# Fitting a nanobody to an alphaproteobacterial DNA-binding protein

How can one binder suit a surface where acidic and basic side chains lie among nonpolar groups and exposed backbone? Covering nonpolar atoms is usually favorable, but a covered charge or backbone amide loses its water and needs a new partner. That is the problem posed by the strands and loops of this site on a DNA-binding protein from Alphaproteobacteria.

Target sequence, possibly a single domain: MNDFSQIPPVYAGIFTADKPPSLIGGQCTSCGAHHFPKPDICPDCLSEVRGADFGQSATIYSVTTVRTRAPLGLPSPYSVALVDLEDVPCRIFALMDPEQAGSFSIGQRVSLHVAPIGVNNEQKACLRPYFSADK

Starting nanobody: QVQLQESGGGLVQPGGSLRLSCAASGTLDSDNPLGWYRQAPGKERELVASINGFGGTKYAESVEGRFTISRDNVKNTLYLQMNSLKPEDTAMYYCRDRLSFSWGQGTQVTVSS

Structure prediction before any mutation:
Amino acid sequence: MNDFSQIPPVYAGIFTADKPPSLIGGQCTSCGAHHFPKPDICPDCLSEVRGADFGQSATIYSVTTVRTRAPLGLPSPYSVALVDLEDVPCRIFALMDPEQAGSFSIGQRVSLHVAPIGVNNEQKACLRPYFSADK
Amino acid sequence: QVQLQESGGGLVQPGGSLRLSCAASGTLDSDNPLGWYRQAPGKERELVASINGFGGTKYAESVEGRFTISRDNVKNTLYLQMNSLKPEDTAMYYCRDRLSFSWGQGTQVTVSS
């Protein structure tokens, strides 16, 4: 069993350590709009935004494989995507599973995982959220 | 940086009730989803109830209808009311901000005759 308890998240406040993990985004208290990452103030109406569970399931809207040198210790090649979340009406930019880089298709269903990948801005190991095609 | 401390566990007979408390060292951040988790011996820790900043609640299927999560912002406390307890509910219970990556000591709940 992997013990990730000593590895910090790449960024605070964007995903849970739950099993299964979830993304945490913001929902506006006034207009109900969903935003990711969570802003302090709603960009649409300037009202307060609170944290909400954005789930773990998504569909690929667009995907690109980057074959040049990767930043922050990411493997090369790696894929990134815009994904449409299934649980809230929100499109986000996301890292795709490096083990599956280049194998993703538009419209494919994917799910959230959390694991140590690469390094943070301080060059230390960190947990990253990413989406994988399920087996 | 709010610290959370669990209490209220104990030994109870099947069908009984307990109310767990989670005291915060500072103001509970109403922006973050909070949760109660449990871990039975030999099993993975699981989320059993959550409450978001809008007061919306979710429950694991195994506890729905029996457990109720609530919060009291005046007392800075998160609660888990557990009714109709079953031996399967025996576990160490933890409260947590769902964005936290660390755990407290928890409070033991044992359901046994």
């Amino acid at each position: 069993m992997n013990d990730f308890s000593q590895i910090p998240p790449v960024y605070a406040g964007i995903f849970t350590a739950d099993k299964p993990p979830s993304l945490i985004g913001g929902q506006c208290t006034s207009c109900g709009a969903h935003h990711f990452p969570k802003p302090d103030i709603c960009p649409d109406c300037l009202s307060e935004v609170r944290g909400a569970d954005f789930g773990q399931s998504a569909t690929i809207y667009s995907v690109t494989t980057v074959r040049t040198r990767a930043p922050l210790g990411l493997p090369s090649p790696y894929s990134v995507a815009l994904v449409d979340l299934e649980d809230v009406p929100c499109r986000i930019f996301a890292l795709m599973d490096p083990e599956q880089a280049g194998s993703f298709s538009i419209g494919q269903r994917v799910s959230l995982h959390v694991a140590p990948i690469g390094v943070n801005n301080e060059q230390k190991a960190c947990l990253r959220p990413y989406f994988s095609a399920d087996k | 940086q709010v610290q959370l401390q669990e209490s209220g566990g104990g030994l109870v007979q099947p069908g009984g009730s307990l109310r767990l408390s989670c005291a915060a060292s500072g103001t509970l951040d109403s922006d973050n989803p909070l949760g109660w988790y449990r871990q039975a011996p030999g099993k993975e820790r699981e989320l059993v109830a959550s409450i978001n900043g809008f007061g919306g609640t979710k429950y694991a299927e195994s506890v729905e209808g029996r457990f109720t999560i609530s919060r009291d912002n005046v007392k800075n406390t998160l609660y888990l009311q557990m009714n109709s307890l079953k031996p399967e509910d025996t576990a160490m219970y933890y409260c947590r901000d769902r964005l936290s990556f660390s755990w407290g000591q928890g409070t033991q709940v044992t359901v046994s005759s």

All structures and outcomes here are computed, and none is a laboratory measurement. Numbering runs sequentially along each chain, without an antibody scheme. Every substitution is in one of the nanobody's binding loops, CDR1 to CDR3. Each trial is compared with the baseline, the best design so far, beginning with the starting nanobody.

## Trial 1: Arg98 to Thr, Phe101 to Leu

What happens when two large CDR3 side chains shrink?

Prediction: Binding is much weaker. In the baseline, Arg98 forms salt bridges with the target's Asp18 and Asp53, while Phe101 rests against target Pro9, Phe15, Thr16, Ala17 and Leu127. The variant has no reliable placement, so blaming the lost charge is only an inference.

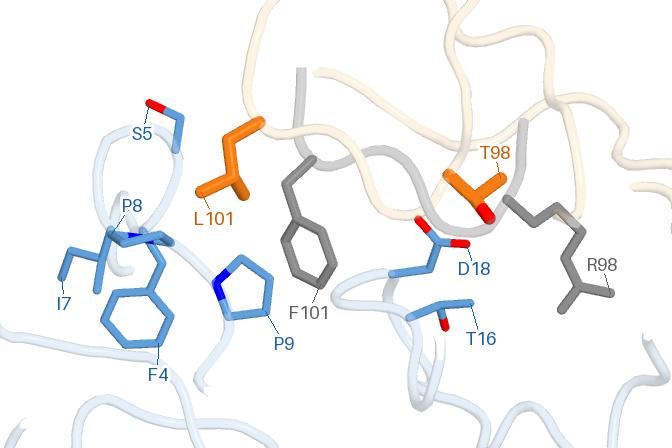
Arg98 to Thr and Phe101 to Leu near target Pro9, Thr16 and Asp18, with old side chains gray, new ones orange and target residues blue. Throughout, dashed lines are the polar contacts of just the one model drawn; the text counts only contacts that most of the models share.

## Trial 2: Asp31 to Tyr, Phe101 to Met

How does an aromatic ring in CDR1 fare alongside a flexible chain in CDR3?

Prediction: The pair is harmful. Asp31 lies against target Arg50 and shares a backbone hydrogen bond with target Gly51. Tyrosine removes its possible repulsion from target Glu48 but adds bulk, and methionine gives up a ring. No dependable complex emerges to show which matters.

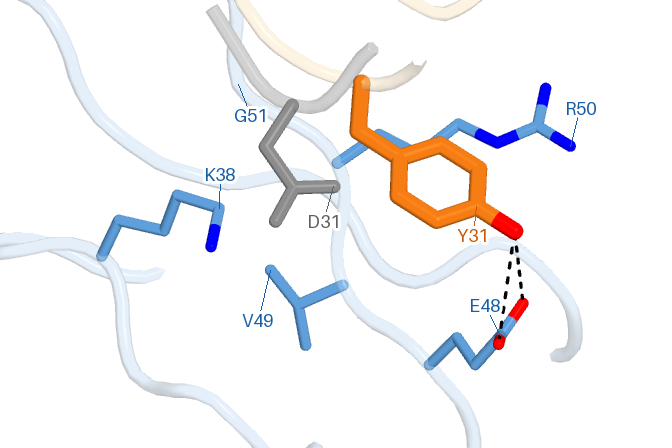
Asp31 to Tyr, with target Lys38, Glu48, Arg50 and Gly51.

## Trial 3: Asp31 to Tyr, Asn52 to Tyr

What if tyrosines enter both CDR1 and CDR2?

Prediction: Binding weakens. Asn52 only grazes target Gly51, the residue that Asp31 bonds to. Two large rings might crowd this strand, though the variant's position is too uncertain to tell.

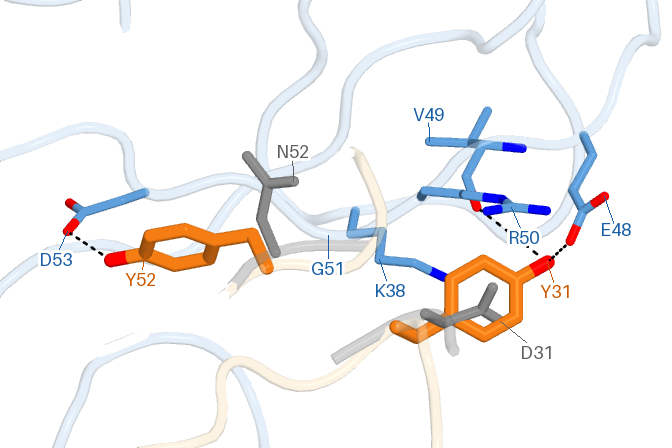
Asp31 to Tyr and Asn52 to Tyr, with target Arg50, Gly51 and Asp53.

## Trial 4: Asn52 to Leu, Leu99 to Asp

What comes of making a CDR2 position nonpolar and a CDR3 position acidic?

Prediction: These substitutions are harmful. Leu99 covers target Gly13 and Ile24, where a carboxylate would probably shed water without finding a positive partner. Without a trustworthy pose, the share due to Leu52 is unknown.

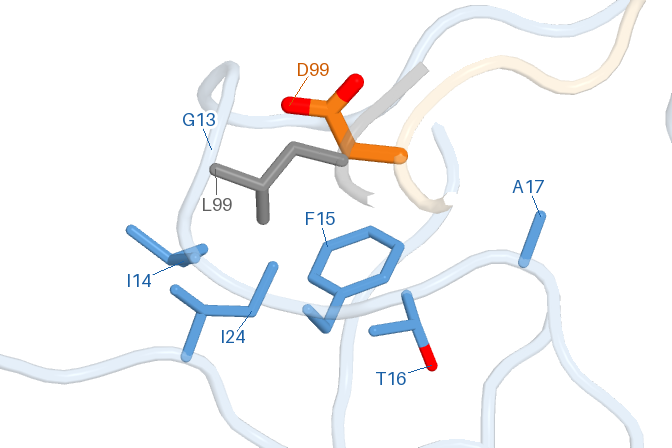
Leu99 to Asp, with target Gly13, Phe15 and Ile24.

## Trial 5: Leu99 to Gly, Phe101 to Asp

How does CDR3 respond to trading two hydrophobic residues for glycine and an acid?

Prediction: Binding is weaker. Glycine has no side chain to set against target Ile24, and aspartate puts charge where a ring met target Pro9 and Phe15. Reduced nonpolar contact is a plausible cause, but the model settles on no clear arrangement.

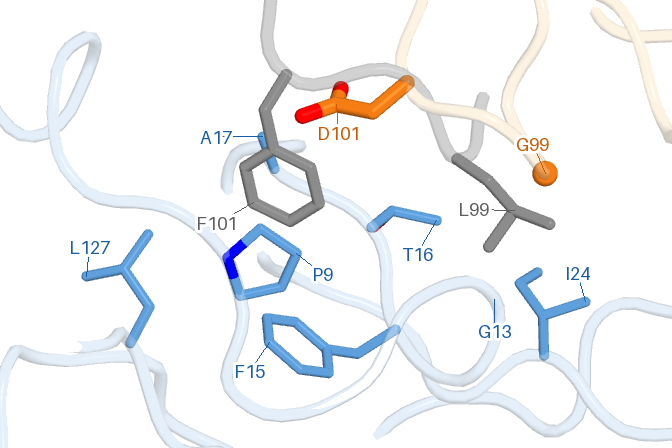
Leu99 to Gly and Phe101 to Asp laid onto the baseline pose, with target Pro9, Phe15 and Ile24.

## Trial 6: Arg98 to Leu, Phe101 to Leu

What do leucines at these two CDR3 positions do?

Prediction: They are harmful, again leaving the pose uncertain. Leucine cannot reproduce the salt bridges from Arg98 to target Asp18 and Asp53. The setback is smaller than in trial 1, which differs only by threonine at 98.

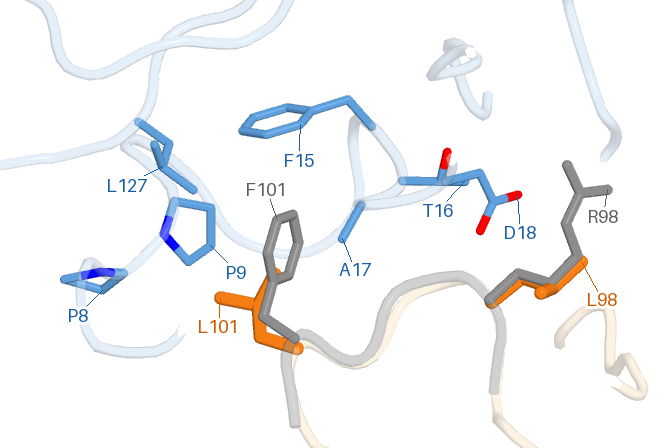
Arg98 to Leu and Phe101 to Leu laid onto the baseline pose, with target Phe15, Thr16 and Asp18.

## Trial 7: Arg98 to Phe, Phe101 to Asp

What if CDR3 carries its ring at 98 and an acid at 101?

Prediction: Binding is far weaker, with no convincing docked structure. The loop loses a positive charge and gains a negative one near two target aspartates, which probably makes a poor electrostatic match.

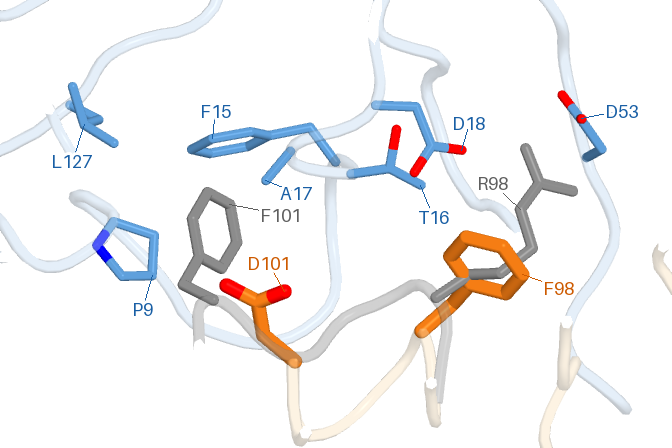
Arg98 to Phe and Phe101 to Asp laid onto the baseline pose, with target Phe15, Asp18 and Asp53.

## Trial 8: Asn52 to Asp, Phe101 to Ile

How does an acid in CDR2 combine with a branched side chain in CDR3?

Prediction: The combination is helpful and becomes the baseline. Asp52 brushes target Gly51 and now Ala52, while Ile101 keeps none of phenylalanine's steady contacts. Elsewhere, binder Pro33, Glu44 and Lys58 gain packing against target Ala52, Lys19 and Asp53, respectively. The ring at 101 appears dispensable here, but the local contacts do not explain the gain.

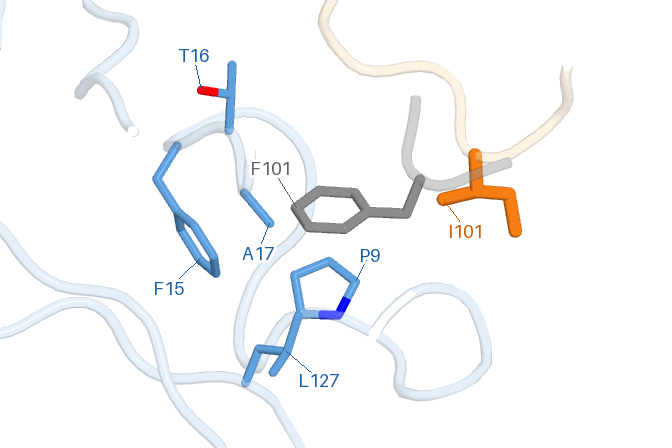
Phe101 to Ile, with target Pro9, Phe15 and Leu127.

## Trial 9: Gly56 to Gln, Leu99 to Phe

What follows from enlarging one residue each in CDR2 and CDR3?

Prediction: Binding is much stronger, and both substitutions are carried forward. Gln56 hydrogen bonds to the backbone of target Asp53, where glycine made no lasting contact. Phe99 retains target Gly13 and Ile24 and adds Phe15 and Thr16, suggesting that the broad ring covers this largely nonpolar patch more fully. Binder Asp31 also loses its close approach to target Glu48. Either substitution, or both, could be responsible.

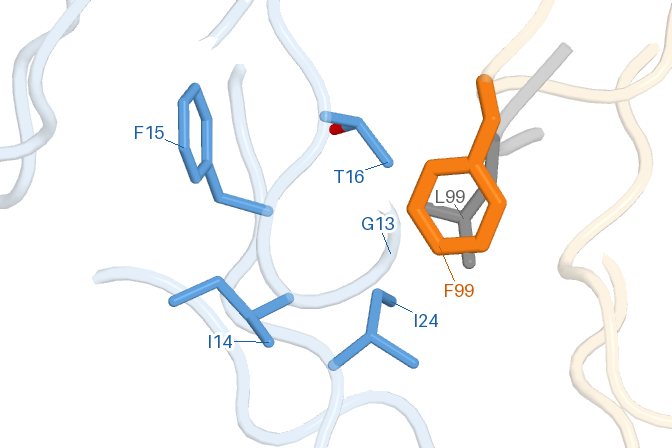
Leu99 to Phe, with target Gly13, Phe15, Thr16 and Ile24.

## Trial 10: Gln56 to Asn, Phe99 to Asn

What happens with asparagine at those same positions?

Prediction: The change is very harmful. Asn56, one carbon shorter than glutamine, loses the bond to target Asp53, and small, polar Asn99 touches only target Gly13. Binder Asp52 also loses its hold on target Asp53. Both reach and nonpolar coverage may matter.

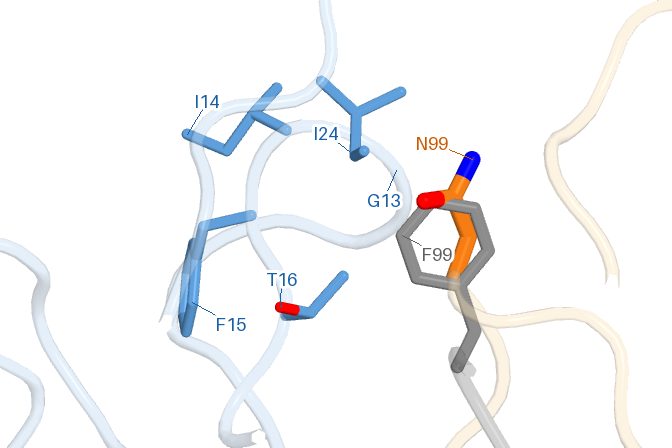
Phe99 to Asn, with target Gly13, Phe15 and Ile24.

## Trial 11: Leu28 to Ile, Phe54 to Thr

How does the design take an isomer swap in CDR1 and a small polar residue in CDR2?

Prediction: Binding strengthens, making this the new baseline. Neither residue at 28 contacts the target steadily. Thr54 gives up the ring's packing on target Gln27, Thr29 and Arg50, keeps the backbone bond to target Gly51, and meets target Ala52. Framework Glu44 gains a salt bridge to target Lys19. A compact residue may sit better along this strand, although Ile28 could contribute through loop shape.

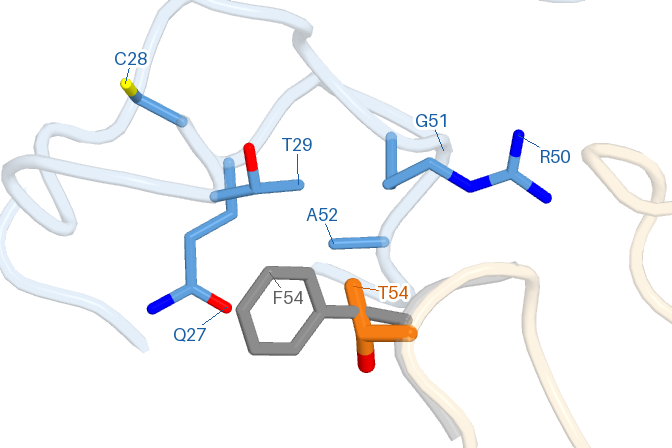
Phe54 to Thr, with target Gln27, Thr29, Gly51 and Ala52.

## Trial 12: Arg98 to Gln, Phe99 to Tyr

What do a neutral amide and an added hydroxyl do in CDR3?

Prediction: They are very harmful. Besides its two salt bridges, the baseline's Arg98 hydrogen bonds to target Thr16, Ser22 and the backbone of Pro20. The variant docks differently, with Gln98 against target Pro39 and Tyr99 making no steady contact. Losing that network may release the loop, but tyrosine's part cannot be separated.

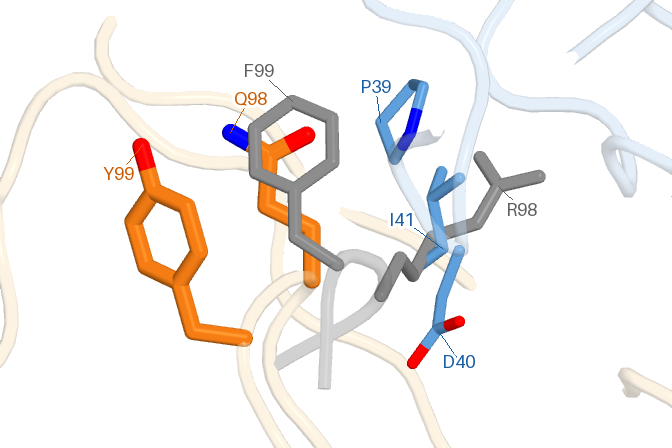
Arg98 to Gln and Phe99 to Tyr, with the baseline binder laid onto the new pose near target Pro39, Asp40 and Ile41.

## Trial 13: Ser30 to Glu, Arg98 to Asn

What if CDR1 gains a negative charge while CDR3 gives up a positive one?

Prediction: Binding weakens sharply, and no pose is credible. Ser30 hydrogen bonds to target Arg50; glutamate might pair with that arginine, but target Glu48 is also nearby. Short, neutral asparagine is unlikely to span the partners of Arg98.

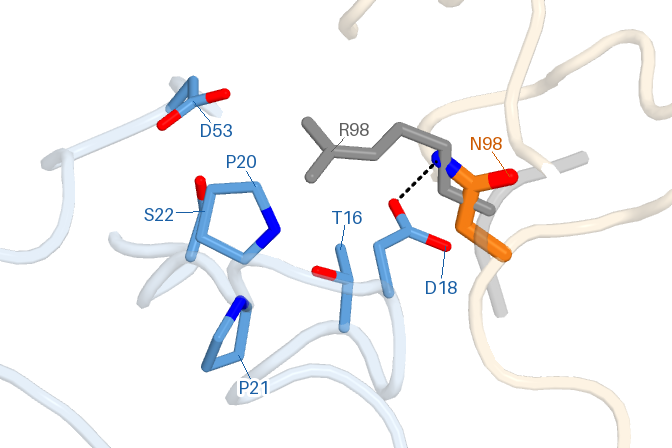
Arg98 to Asn, with target Thr16, Asp18, Ser22 and Asp53.

## Trial 14: Asp31 to Ala, Phe99 to Leu

How does alanine in CDR1 fare when CDR3 returns to its original leucine?

Prediction: Binding is much weaker. Asp31 now bridges target Lys38 and Arg50, whereas alanine retains only packing on Arg50 and a backbone bond to target Gly51. Leu99 gives up target Phe15 and Thr16. Both losses probably count, and a salt bridge gained between binder Arg96 and target Asp18 does not compensate.

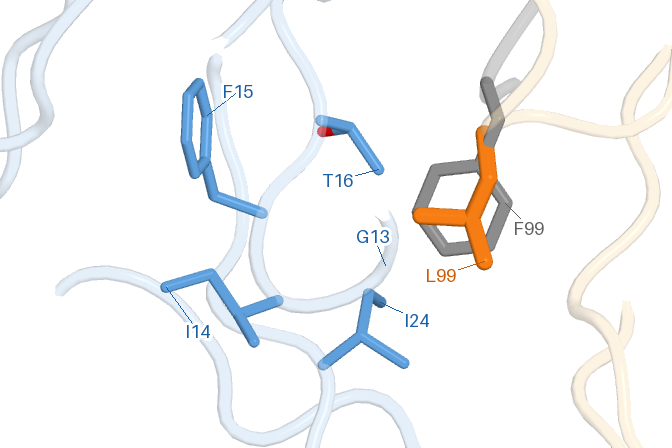
Phe99 to Leu, with target Gly13, Phe15, Thr16 and Ile24.

## Trial 15: Pro33 to Leu, Asp52 to Arg

What results from replacing a CDR1 proline and reversing a CDR2 charge?

Prediction: This pair is very harmful. Pro33 rests on target Ile24, and Asp52 hydrogen bonds to the backbone of target Asp53. Leucine may loosen the loop, and arginine cannot accept a hydrogen bond as a carboxylate does. Both ideas are tentative because the variant cannot be placed reliably.

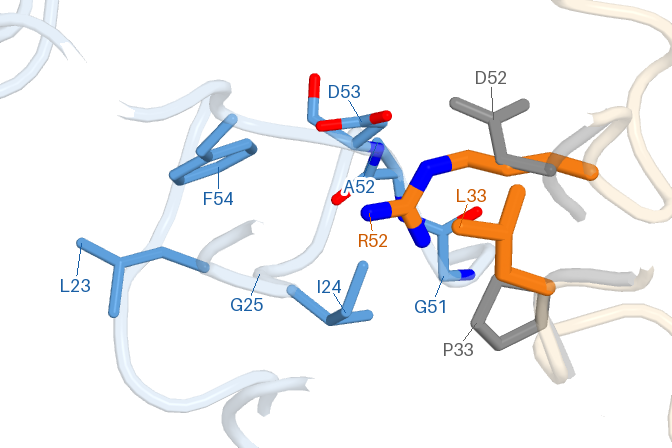
Pro33 to Leu and Asp52 to Arg laid onto the baseline pose, with target Ile24, Ala52 and Asp53.

## Trial 16: Ser30 to Arg, Thr54 to Phe

How does arginine in CDR1 combine with the original CDR2 ring?

Prediction: Binding is weaker. Arg30 forms a salt bridge with target Glu48 but sits near the like-charged target Arg50, losing serine's hydrogen bonds. Phe54 regains target Gln27 and Thr29. Binder Asp31 and Gly53 also lose bonds to target Arg50, suggesting that disturbing its surroundings outweighs the new contacts.

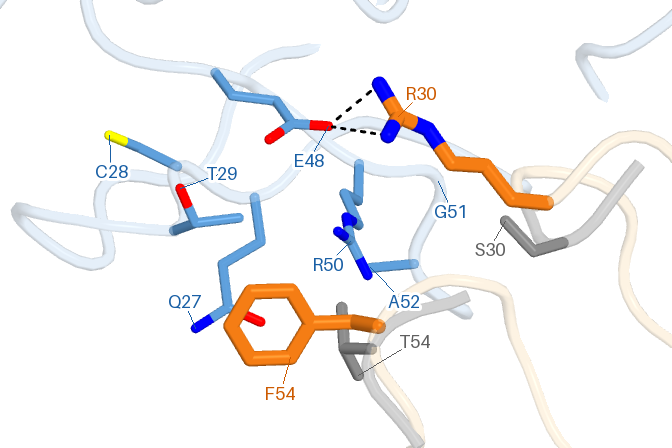
Ser30 to Arg and Thr54 to Phe, with target Gln27, Thr29, Glu48 and Arg50.

## Trial 17: Pro33 to Ile, Arg98 to Gln

What happens with isoleucine in CDR1 and glutamine in CDR3?

Prediction: The substitutions do great harm. The nanobody adopts another pose, with Ile33 leaving target Ile24 for Ile41, Pro43 and Leu46, and Gln98 lacking a steady partner. Both Gln98 variants dock differently, consistent with arginine anchoring the baseline pose.

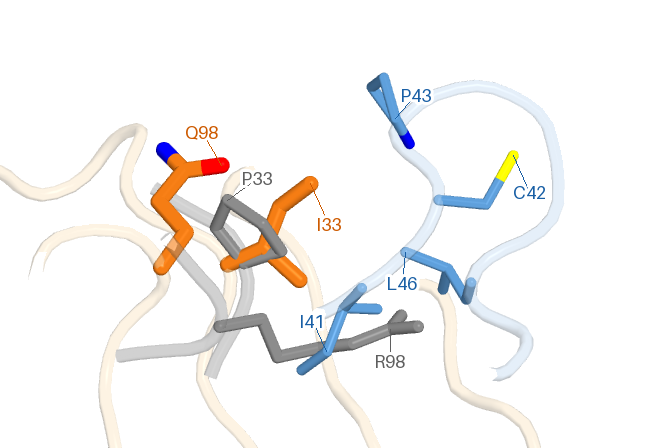
Pro33 to Ile and Arg98 to Gln, with the baseline binder laid onto the new pose near target Ile41, Pro43 and Leu46.

## Trial 18: Thr54 to Leu, Phe99 to Gly

What if CDR2 gains nonpolar bulk while CDR3 sheds it?

Prediction: Binding weakens. The pose shifts, and Leu54 meets target Gln27, Thr29 and Arg50 but loses the backbone bond to target Gly51. Gly99 only skims the patch that phenylalanine covered, and binder Ser30 loses its bonds to target Arg50. The added packing apparently cannot offset these losses.

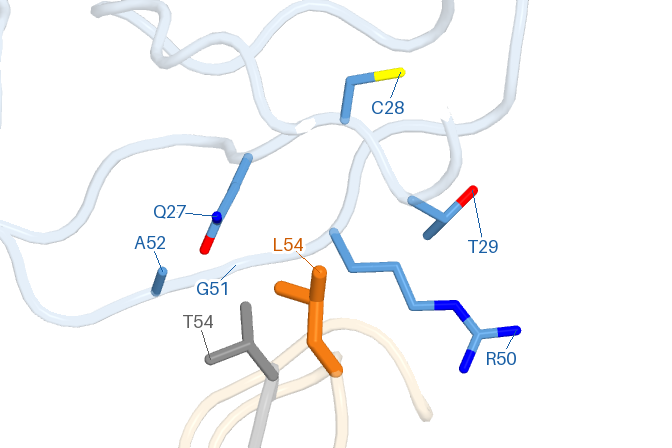
Thr54 to Leu, with target Gln27, Thr29, Arg50 and Gly51.

## What the target wants from a binder

The best design comes from trial 11, with a confidently modelled interface and much stronger predicted binding than the start. It carries Leu28 to Ile, Asn52 to Asp, Phe54 to Thr, Gly56 to Gln, Leu99 to Phe and Phe101 to Ile.

Final nanobody: QVQLQESGGGLVQPGGSLRLSCAASGTIDSDNPLGWYRQAPGKERELVASIDGTGQTKYAESVEGRFTISRDNVKNTLYLQMNSLKPEDTAMYYCRDRFSISWGQGTQVTVSS

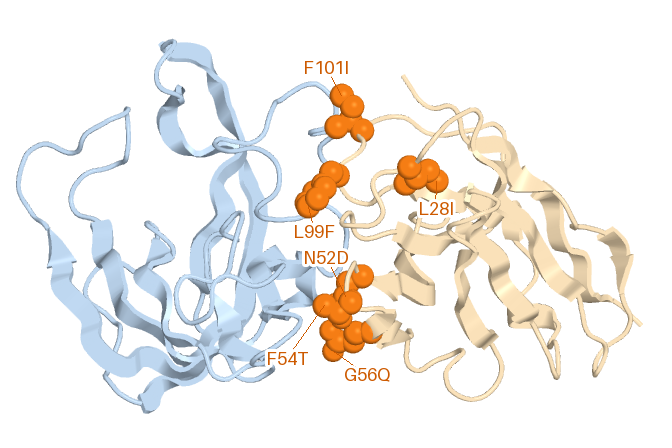
The final complex, with the target pale blue, the binder pale orange and side chains that differ from the start as orange spheres.

Because substitutions come in pairs, individual preferences remain inferences. In CDR3, the predictions favor a long, positive Arg98 between target Asp18 and Asp53, next to a nonpolar, aromatic Phe99 over target Gly13, Phe15, Thr16 and Ile24. Position 101 needs no ring in this design, where isoleucine contacts only target Ser5.

In CDR1, they favor a small hydrogen-bonding Ser30 at target Arg50, an acidic Asp31 between target Lys38 and Arg50, and Pro33 against target Ile24. In CDR2, compact Asp52, Gly53 and Thr54 bond along target Arg50 to Asp53, while binder Lys58 pairs with target Asp53 and Asp87. Gln56 is retained, though its hydrogen bond is not among the final contacts. Framework Tyr37, Glu44 and Leu47 meet target Asp18, Lys19 and Pro20, respectively.

The predictions argue against neutralizing binder position 98, shrinking 99 or making it polar, removing the acid at 31, and adding bulky side chains at 30, 33, 52 or 54.